Antibody Fv design against a Bacteroidota ferric uptake regulator

The binder covered a largely helical surface of the ferric uptake regulator, a Fur family transcriptional regulator from Bacteroidota. The site took in the N-terminus and first helix, a charged loop with its flanking helices, and a patch toward the C-terminus.

Target sequence: MEATAEKKYEQVLVKNGLKRTGARLKVLDILSQRDSATSQPYLETVIGKETDRVTLYRILKTFEEKGIIHRILDNNGTANYAICSSSCSEHDHHDEHVHFNCSNCEKVFCIDDVKIPTIKIPEGFTPTQMNLVVTGICKDCNALLD

Starting antibody Fv: VH: EVQLQQSGPELVQPGASVKISCKTSGYNFTMRIIHWVKQSHGKSLEWIGGIDPDDGDTSYKQSFKDKATLTVDKSSSTAYMELNSLTSEDSAVYYCATQGLRYWGQGTLVTVSA VL: DILLTQSPAILSVSPGERVSFSCRASQSIGLALHWFQQRINGSPRLLIEYAIHLESGIPSRFSGSGSGTDFTLTINSVESEDIADYYCQQTSSSPTTFGSGTKLEIK

Here is the predicted structure of the unmutated complex.
Amino acid sequence: MEATAEKKYEQVLVKNGLKRTGARLKVLDILSQRDSATSQPYLETVIGKETDRVTLYRILKTFEEKGIIHRILDNNGTANYAICSSSCSEHDHHDEHVHFNCSNCEKVFCIDDVKIPTIKIPEGFTPTQMNLVVTGICKDCNALLD
Amino acid sequence: EVQLQQSGPELVQPGASVKISCKTSGYNFTMRIIHWVKQSHGKSLEWIGGIDPDDGDTSYKQSFKDKATLTVDKSSSTAYMELNSLTSEDSAVYYCATQGLRYWGQGTLVTVSA
Amino acid sequence: DILLTQSPAILSVSPGERVSFSCRASQSIGLALHWFQQRINGSPRLLIEYAIHLESGIPSRFSGSGSGTDFTLTINSVESEDIADYYCQQTSSSPTTFGSGTKLEIK
């Protein structure tokens, strides 16, 4: 991990009141370098032996609670995580956008430049979060099916 | 679609300086580190350094600290690398890349001739 | 700096053959080894990240294996479009470094 990247991730931790640890920095580094949301099994395979499954789960849970990352379930019910592209808080997740599940490569993409349409919820219901999930074939897989 | 478009080839004299541009599009410019990589003819790739576009923070491989200067212009989503005091050893193709080294520019050929 | 040694420098194979590229690190880098393809006049293209994870959009004939110091990239049935230089990169230690490359030729 290069010094500029390390400083960038340390600032994220400091802003959220979290102590700098090697494991937290590694998780941020891995998540930041992917072009899709990252599944928990993927993180388990790449983070290395020194960070066990329980520790990784706690890191992800803390990051989600702080609004650093958000969690998305894929079509198989597996948790996937992405860094929030805008400010999120422990109580408000403002990073609501379209997610795209590719049925071919099974990646989960965050479509940042498309907003979820405003929907009027019936009286008596209080929405706290909104997600729109689209399933289909992603750009990269379409290029292969040519 | 993430794209990095670099400035065109440069033919320069020894001792001169050159500034290479890397115009980005298709993602939030401030969210990802921009890396620069050198590839000499017939040789492998060598990481030069990286810059955080959010605050301009930089890191360099030690051998490039006195050779390269990395900057960004947030308003145009463009990264720059300036190479100074050019010698024939600086003749190479130079790449910008982002999201680690997942997305690459097309490369900029720099030729230093007598 | 971590030295990555790629061997051989040149691989010559017939179409449809299985080919393997070797990358050896001067110290353990865990799984932090990535493979790139560079066709003539092209930019490097990420094929495999973290030793074994195939990049989206890369054909399934490519695969990676290894951990620690010894890593292998494999093409299980070489096609003419695979003519290129192949590089490994480590991200375990700063600065990130690359192997010297292996050129793939088709007989």

Binder residues are marked heavy or light, and numbering runs sequentially along each chain rather than by an antibody scheme. Every structure and outcome here was a computed prediction, not a laboratory measurement. Each round made substitutions in the parent sequence, meaning the best design up to that point.

1. Heavy T58A was paired with light L31K. Heavy T58 in CDR-H2 had only grazed target T4, and light L31 in CDR-L1 had lain at the edge of target T45 and V46. Predicted binding went up, and both substitutions were carried forward. Neither new residue made closer contact, but heavy R102 gained packing against target R34 and a salt bridge to target D35. The contacts at the substituted sites did not explain the gain.

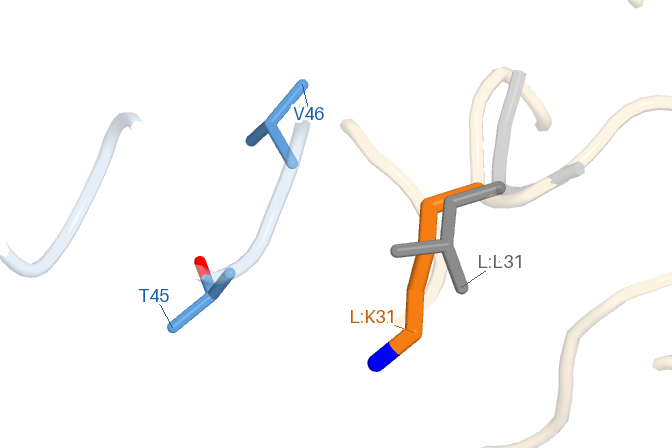
Light L31K beside target T45 and V46, with the old side chain in gray, the new one in orange and target residues in blue. Dashes in these pictures mark polar contacts in a single prediction; only those that persist from model to model count as bonds in the text.

2. Heavy D54Q was paired with light E49D. Heavy D54 in CDR-H2 had brushed target K8, while light E49, a framework residue, had formed a salt bridge with target R34 and a hydrogen bond with target Y42. The variant was predicted to underperform the parent sequence and was dropped. Heavy Q54 hydrogen-bonded to target K8, and light D49 kept both partners. However, heavy R102 lost its salt bridge to target D35 and sat near the like-charged target R34, and light H53 lost a hydrogen bond to target T45. The shorter acid may have disturbed the charge network around this loop.

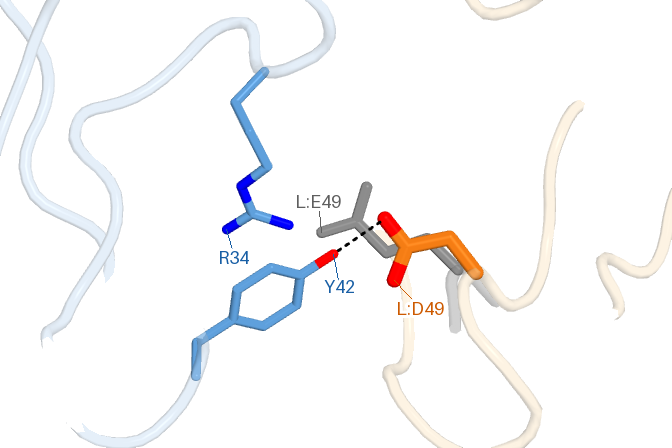
Light E49D with target R34 and Y42.

3. Heavy N28F was combined with heavy D52T. Heavy N28 in CDR-H1 had scarcely reached target S85, whereas heavy D52 in CDR-H2 had lain against target K8 and paired with its charge. Predicted affinity decreased sharply, and the parent sequence stayed. The variant could not be placed reliably, so its contacts were unknown. Loss of the salt bridge was a plausible cause, although the bulky phenylalanine could also have contributed.

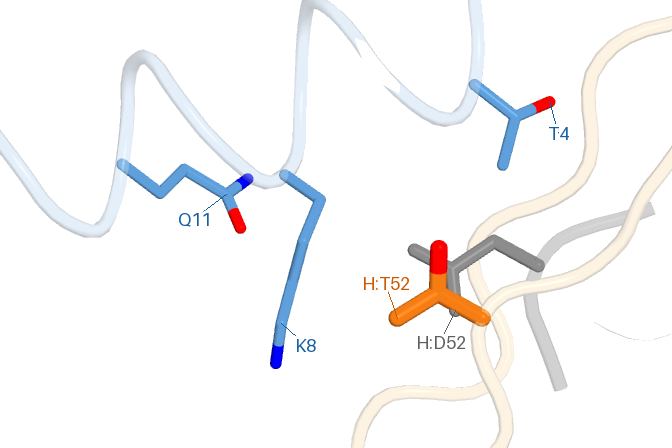
Heavy D52T with target T4, K8 and Q11.

4. Heavy R32S came with light S94H. Heavy R32 in CDR-H1 had made marginal contact with target K8, and light S94 in CDR-L3 had rested on target E2 and hydrogen-bonded to it. Modelled binding went down steeply, and neither substitution was kept. No dependable structure of the complex emerged. Histidine may have been too large for the serine's place, or the arginine may have supported the shape of its loop.

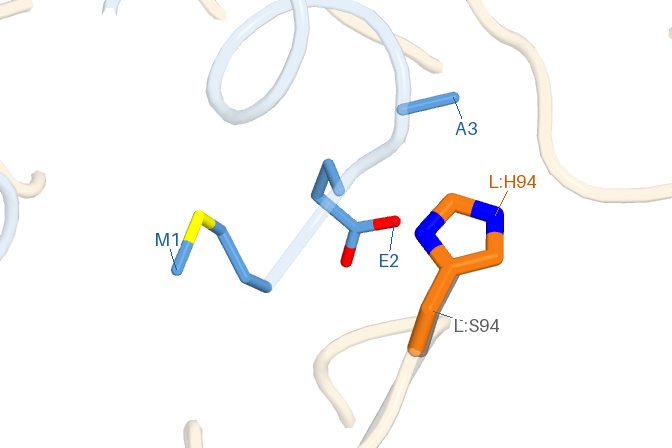
Light S94H near target M1, E2 and A3, with the variant laid onto the earlier design's pose.

5. Heavy D54N was paired with heavy R102T. Heavy D54 had only skimmed target K8. Heavy R102 in CDR-H3 had hydrogen-bonded to the backbone of target Q33, lain against target R34 and D35, and formed a salt bridge with the latter. The variant was predicted to fall far short of the parent sequence and was discarded. Its placement was uncertain, but a short, neutral threonine probably could not replace the arginine's reach and charge. An effect of heavy D54N could not be excluded.

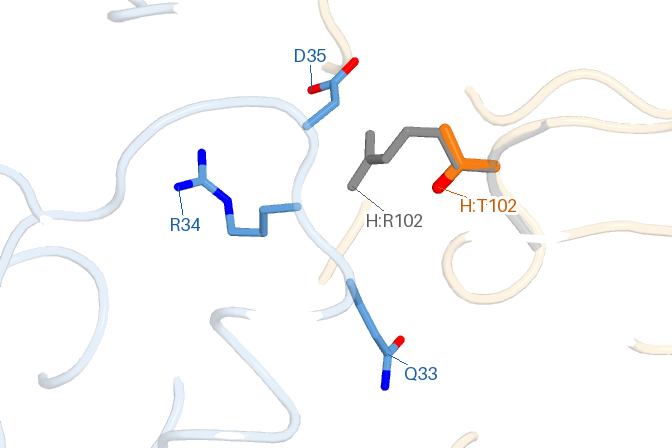
Heavy R102T near target Q33, R34 and D35, with the variant superimposed on the earlier design's pose.

6. Heavy F29N in CDR-H1 was combined with light S93G in CDR-L3. Neither old residue had touched the target consistently. Predicted affinity increased, and both substitutions entered the parent sequence. Heavy N29 hydrogen-bonded to the backbone of target S32, and light G93 grazed target E2. Heavy M31 gained packing against target Y9, V12 and L28, while some packing elsewhere was lost. CDR-H1 may have settled closer to this hydrophobic patch, though the two substitutions were not tested separately.

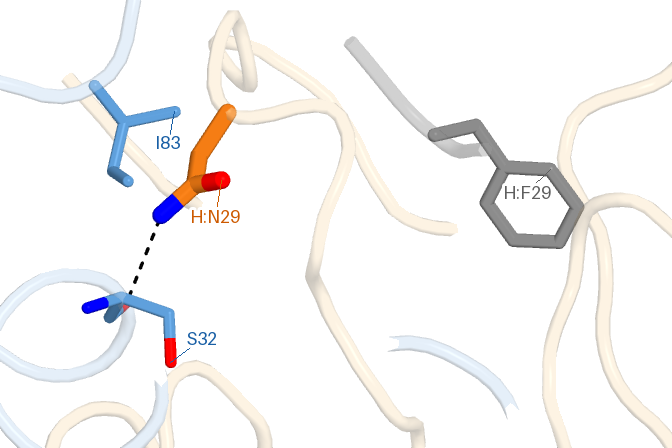
Heavy F29N near target S32 and I83, with the old binder laid onto the new pose.

7. Light Y50W came with light S92N. Light Y50 in CDR-L2 had rested against target V46, and light S92 in CDR-L3 had just reached target M1. Computed binding went down by a wide margin, so the parent sequence was retained. Light W50 contacted both target I30 and V46, light N92 remained peripheral, and hydrogen bonds to target M1 and D140 appeared elsewhere. These added contacts did not account for the loss.

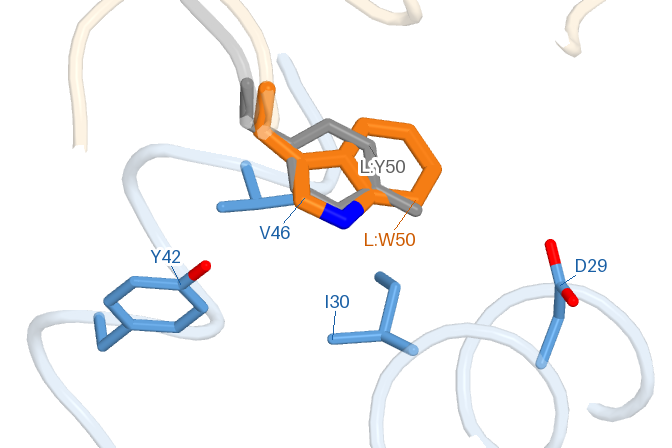
Light Y50W with target D29, I30, Y42 and V46.

8. Heavy M31L was paired with light H53F. Heavy M31 in CDR-H1 had nestled among target Y9, V12, L28, S32 and I83. Light H53 in CDR-L2 had leaned on target Y42 and hydrogen-bonded to target T45. The variant was predicted to outperform the parent sequence and replaced it. Heavy L31 kept target Y9, S32 and I83, gave up V12 and L28, and added K8. Light F53 lay against target Y42 and T45, and light K31 also closed on T45. A less flexible leucine, a more hydrophobic ring, or both may have improved the fit.

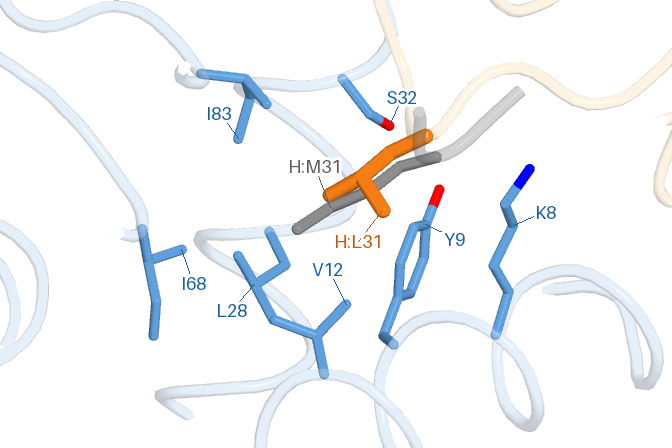
Heavy M31L among target K8, Y9, V12, L28, S32 and I83.

9. Heavy D57Q was combined with light E49Y. Heavy D57 in CDR-H2 had lain against target K7 in a salt bridge, and light E49 had held target R34 and Y42. Expected affinity decreased relative to the parent sequence, and the pair was dropped. Heavy Q57 made only glancing contacts, while light Y49 hydrogen-bonded to target R34 and lay against it and Y42. Salt bridges from heavy R102 to target D35 and from light E55 to target K107 also disappeared. Neutral side chains apparently made poor substitutes for the charge pairs.

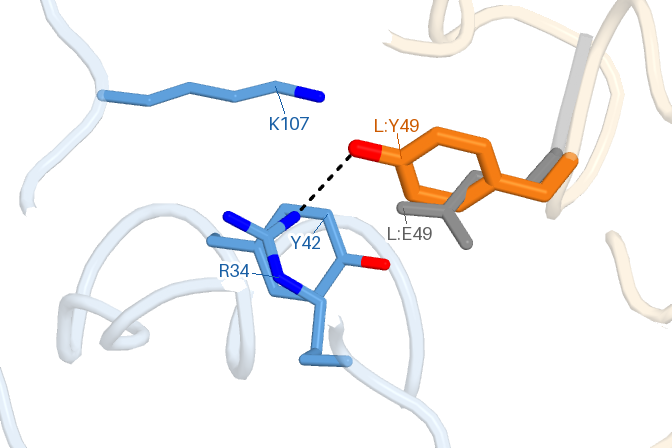
Light E49Y with target R34, Y42 and K107.

10. Heavy L31V came with light S56Q. Heavy L31 had contacted target K8, Y9, S32 and I83. Light S56 in CDR-L2 had sat against target K107 and D140, hydrogen-bonding to the lysine. Predicted binding went down markedly, and the parent sequence stood. Heavy V31 no longer reached target I83, while light Q56 kept the hydrogen bond and lay against target C105 and D140. Losses elsewhere included the salt bridge from heavy E1 to target K139 and the bond from the heavy R32 backbone to target K8. Valine may have been too short, or glutamine large enough to shift the binder.

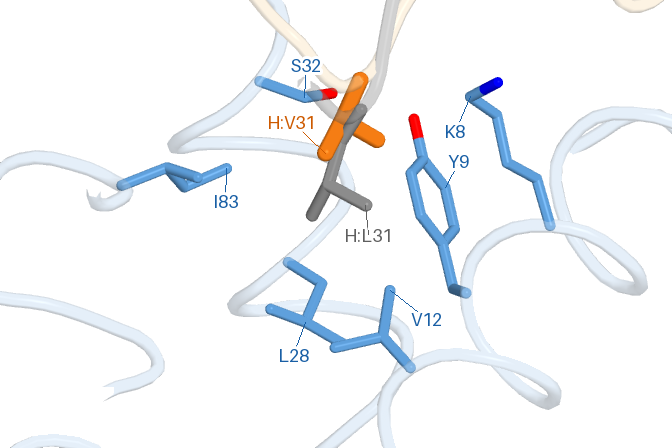
Heavy L31V among target K8, Y9, V12, L28, S32 and I83.

11. Heavy N29K was paired with light S56L. Heavy N29 had hydrogen-bonded to the backbone of target S32, and light S56 to target K107. The variant was modelled as underperforming the parent sequence and was set aside. Heavy K29 bonded to the backbone of target D35 instead, and light L56 lay against target C105, K107 and D140 without a hydrogen bond. Light E55 lost its salt bridge to target K107, and heavy T30 its backbone bond to target K8. The larger side chains probably cost more in polar contacts than they added in packing.

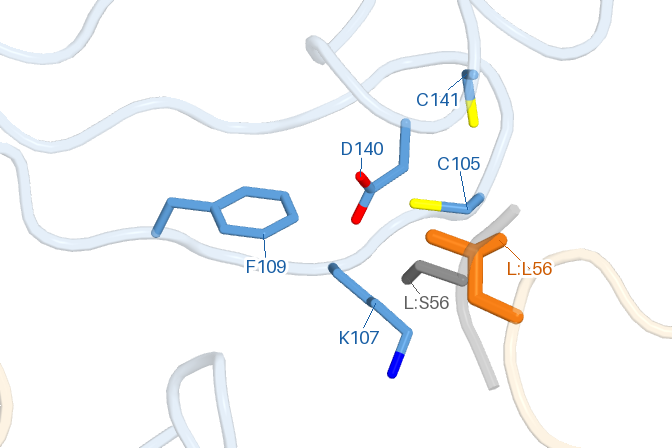
Light S56L with target C105, K107, F109, D140 and C141.

12. Heavy P53S was combined with heavy Q99M. Heavy P53 in CDR-H2 had brushed target K8, while heavy Q99 in CDR-H3 had rested on target Q33 and hydrogen-bonded to the backbone of target R34. Computed affinity decreased, leaving the parent sequence unchanged. Heavy S53 made no lasting contact, and heavy M99 lay against target Q33 and D35 without the backbone bond. Heavy N29, T30 and R32 lost their earlier hydrogen bonds, although heavy R32 and Y103 formed new ones. Removal of either the amide or the rigid proline may have unsettled neighbouring CDR-H1.

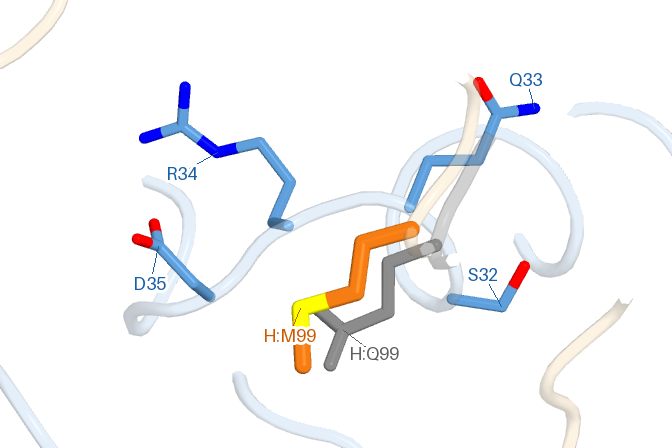
Heavy Q99M with target S32, Q33, R34 and D35.

13. Light E49Y came with light S94K. Light E49 had paired with target R34 and hydrogen-bonded to target Y42, and light S94 had hydrogen-bonded to target E2. Predicted binding went down, and neither substitution was kept. Light Y49 hydrogen-bonded to target R34 and leaned on Y42, while light K94 traded target E2 for a salt bridge with E6. Heavy R102 and light E55 lost the same salt bridges as in round 9, which pointed to the shared tyrosine as a likely cause.

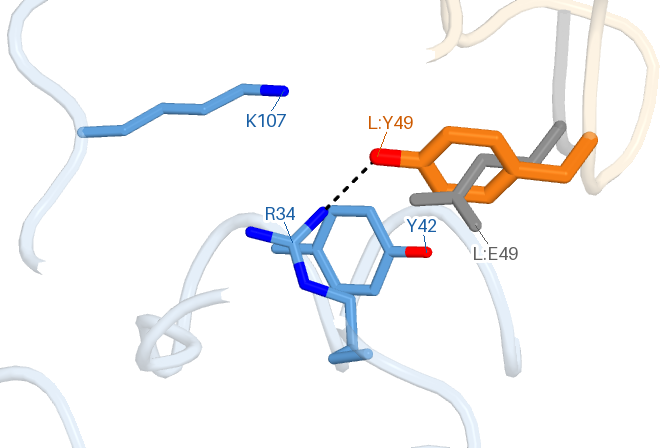
Light E49Y beside target R34, Y42 and K107.

14. Light L54V was paired with light S92N. Light L54 in CDR-L2 had grazed target K107, and light S92 had grazed target M1. The variant was predicted to roughly match the parent sequence, which was retained. Light V54 had no consistent contact and light N92 stayed marginal, as might be expected at the rim of an interface. This suggested, without proving it, that light Y50W had caused the loss in round 7.

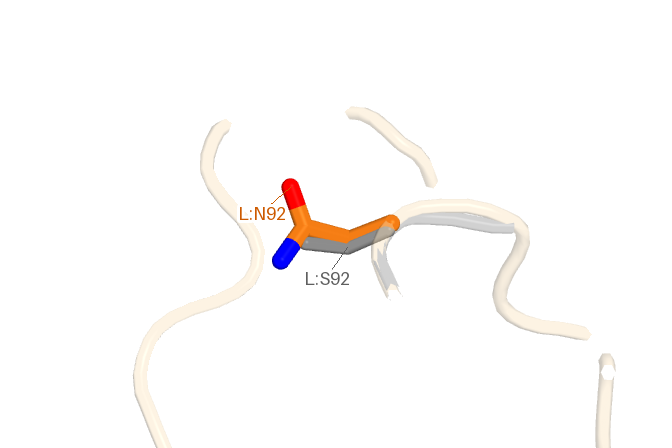
Light S92N, with no target residue close enough to be drawn.

The best design came from round 8 and was predicted to bind far better than the start, with a confidently modelled interface. It carried heavy F29N, M31L and T58A together with light L31K, H53F and S93G.

Final sequence: VH: EVQLQQSGPELVQPGASVKISCKTSGYNNTLRIIHWVKQSHGKSLEWIGGIDPDDGDASYKQSFKDKATLTVDKSSSTAYMELNSLTSEDSAVYYCATQGLRYWGQGTLVTVSA VL: DILLTQSPAILSVSPGERVSFSCRASQSIGKALHWFQQRINGSPRLLIEYAIFLESGIPSRFSGSGSGTDFTLTINSVESEDIADYYCQQTSGSPTTFGSGTKLEIK

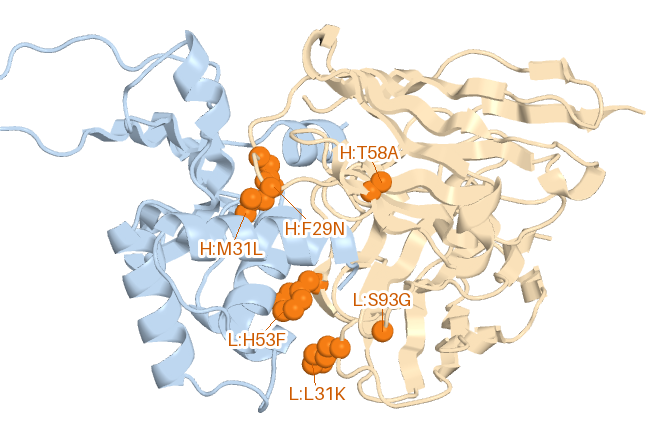
The whole final complex, with the target in pale blue, the binder in pale orange and side chains that differ from the start as orange spheres.

Overall, the predictions favored a binder that matched the target's charges, although paired substitutions left each single-position preference an inference. Acids at heavy 52 and 54 met target K8, and another at heavy 57 met target K7. The target's Q33 to D35 loop was best served by arginine at heavy 102, glutamine at heavy 99 and glutamate at light 49, while light E55 paired with target K107. Compact polar residues suited heavy 29, light 56 and light 94, where they hydrogen-bonded to target S32, K107 and E2, respectively. For packing, the predictions favored leucine at heavy 31 against target Y9 and I83, phenylalanine at light 53 against target Y42 and T45, and tyrosine at light 50 against target V46. They disfavored variants that neutralized the salt bridges, shortened light E49, put valine at heavy 31, or enlarged light Y50, S56 or S94, even when new contacts appeared.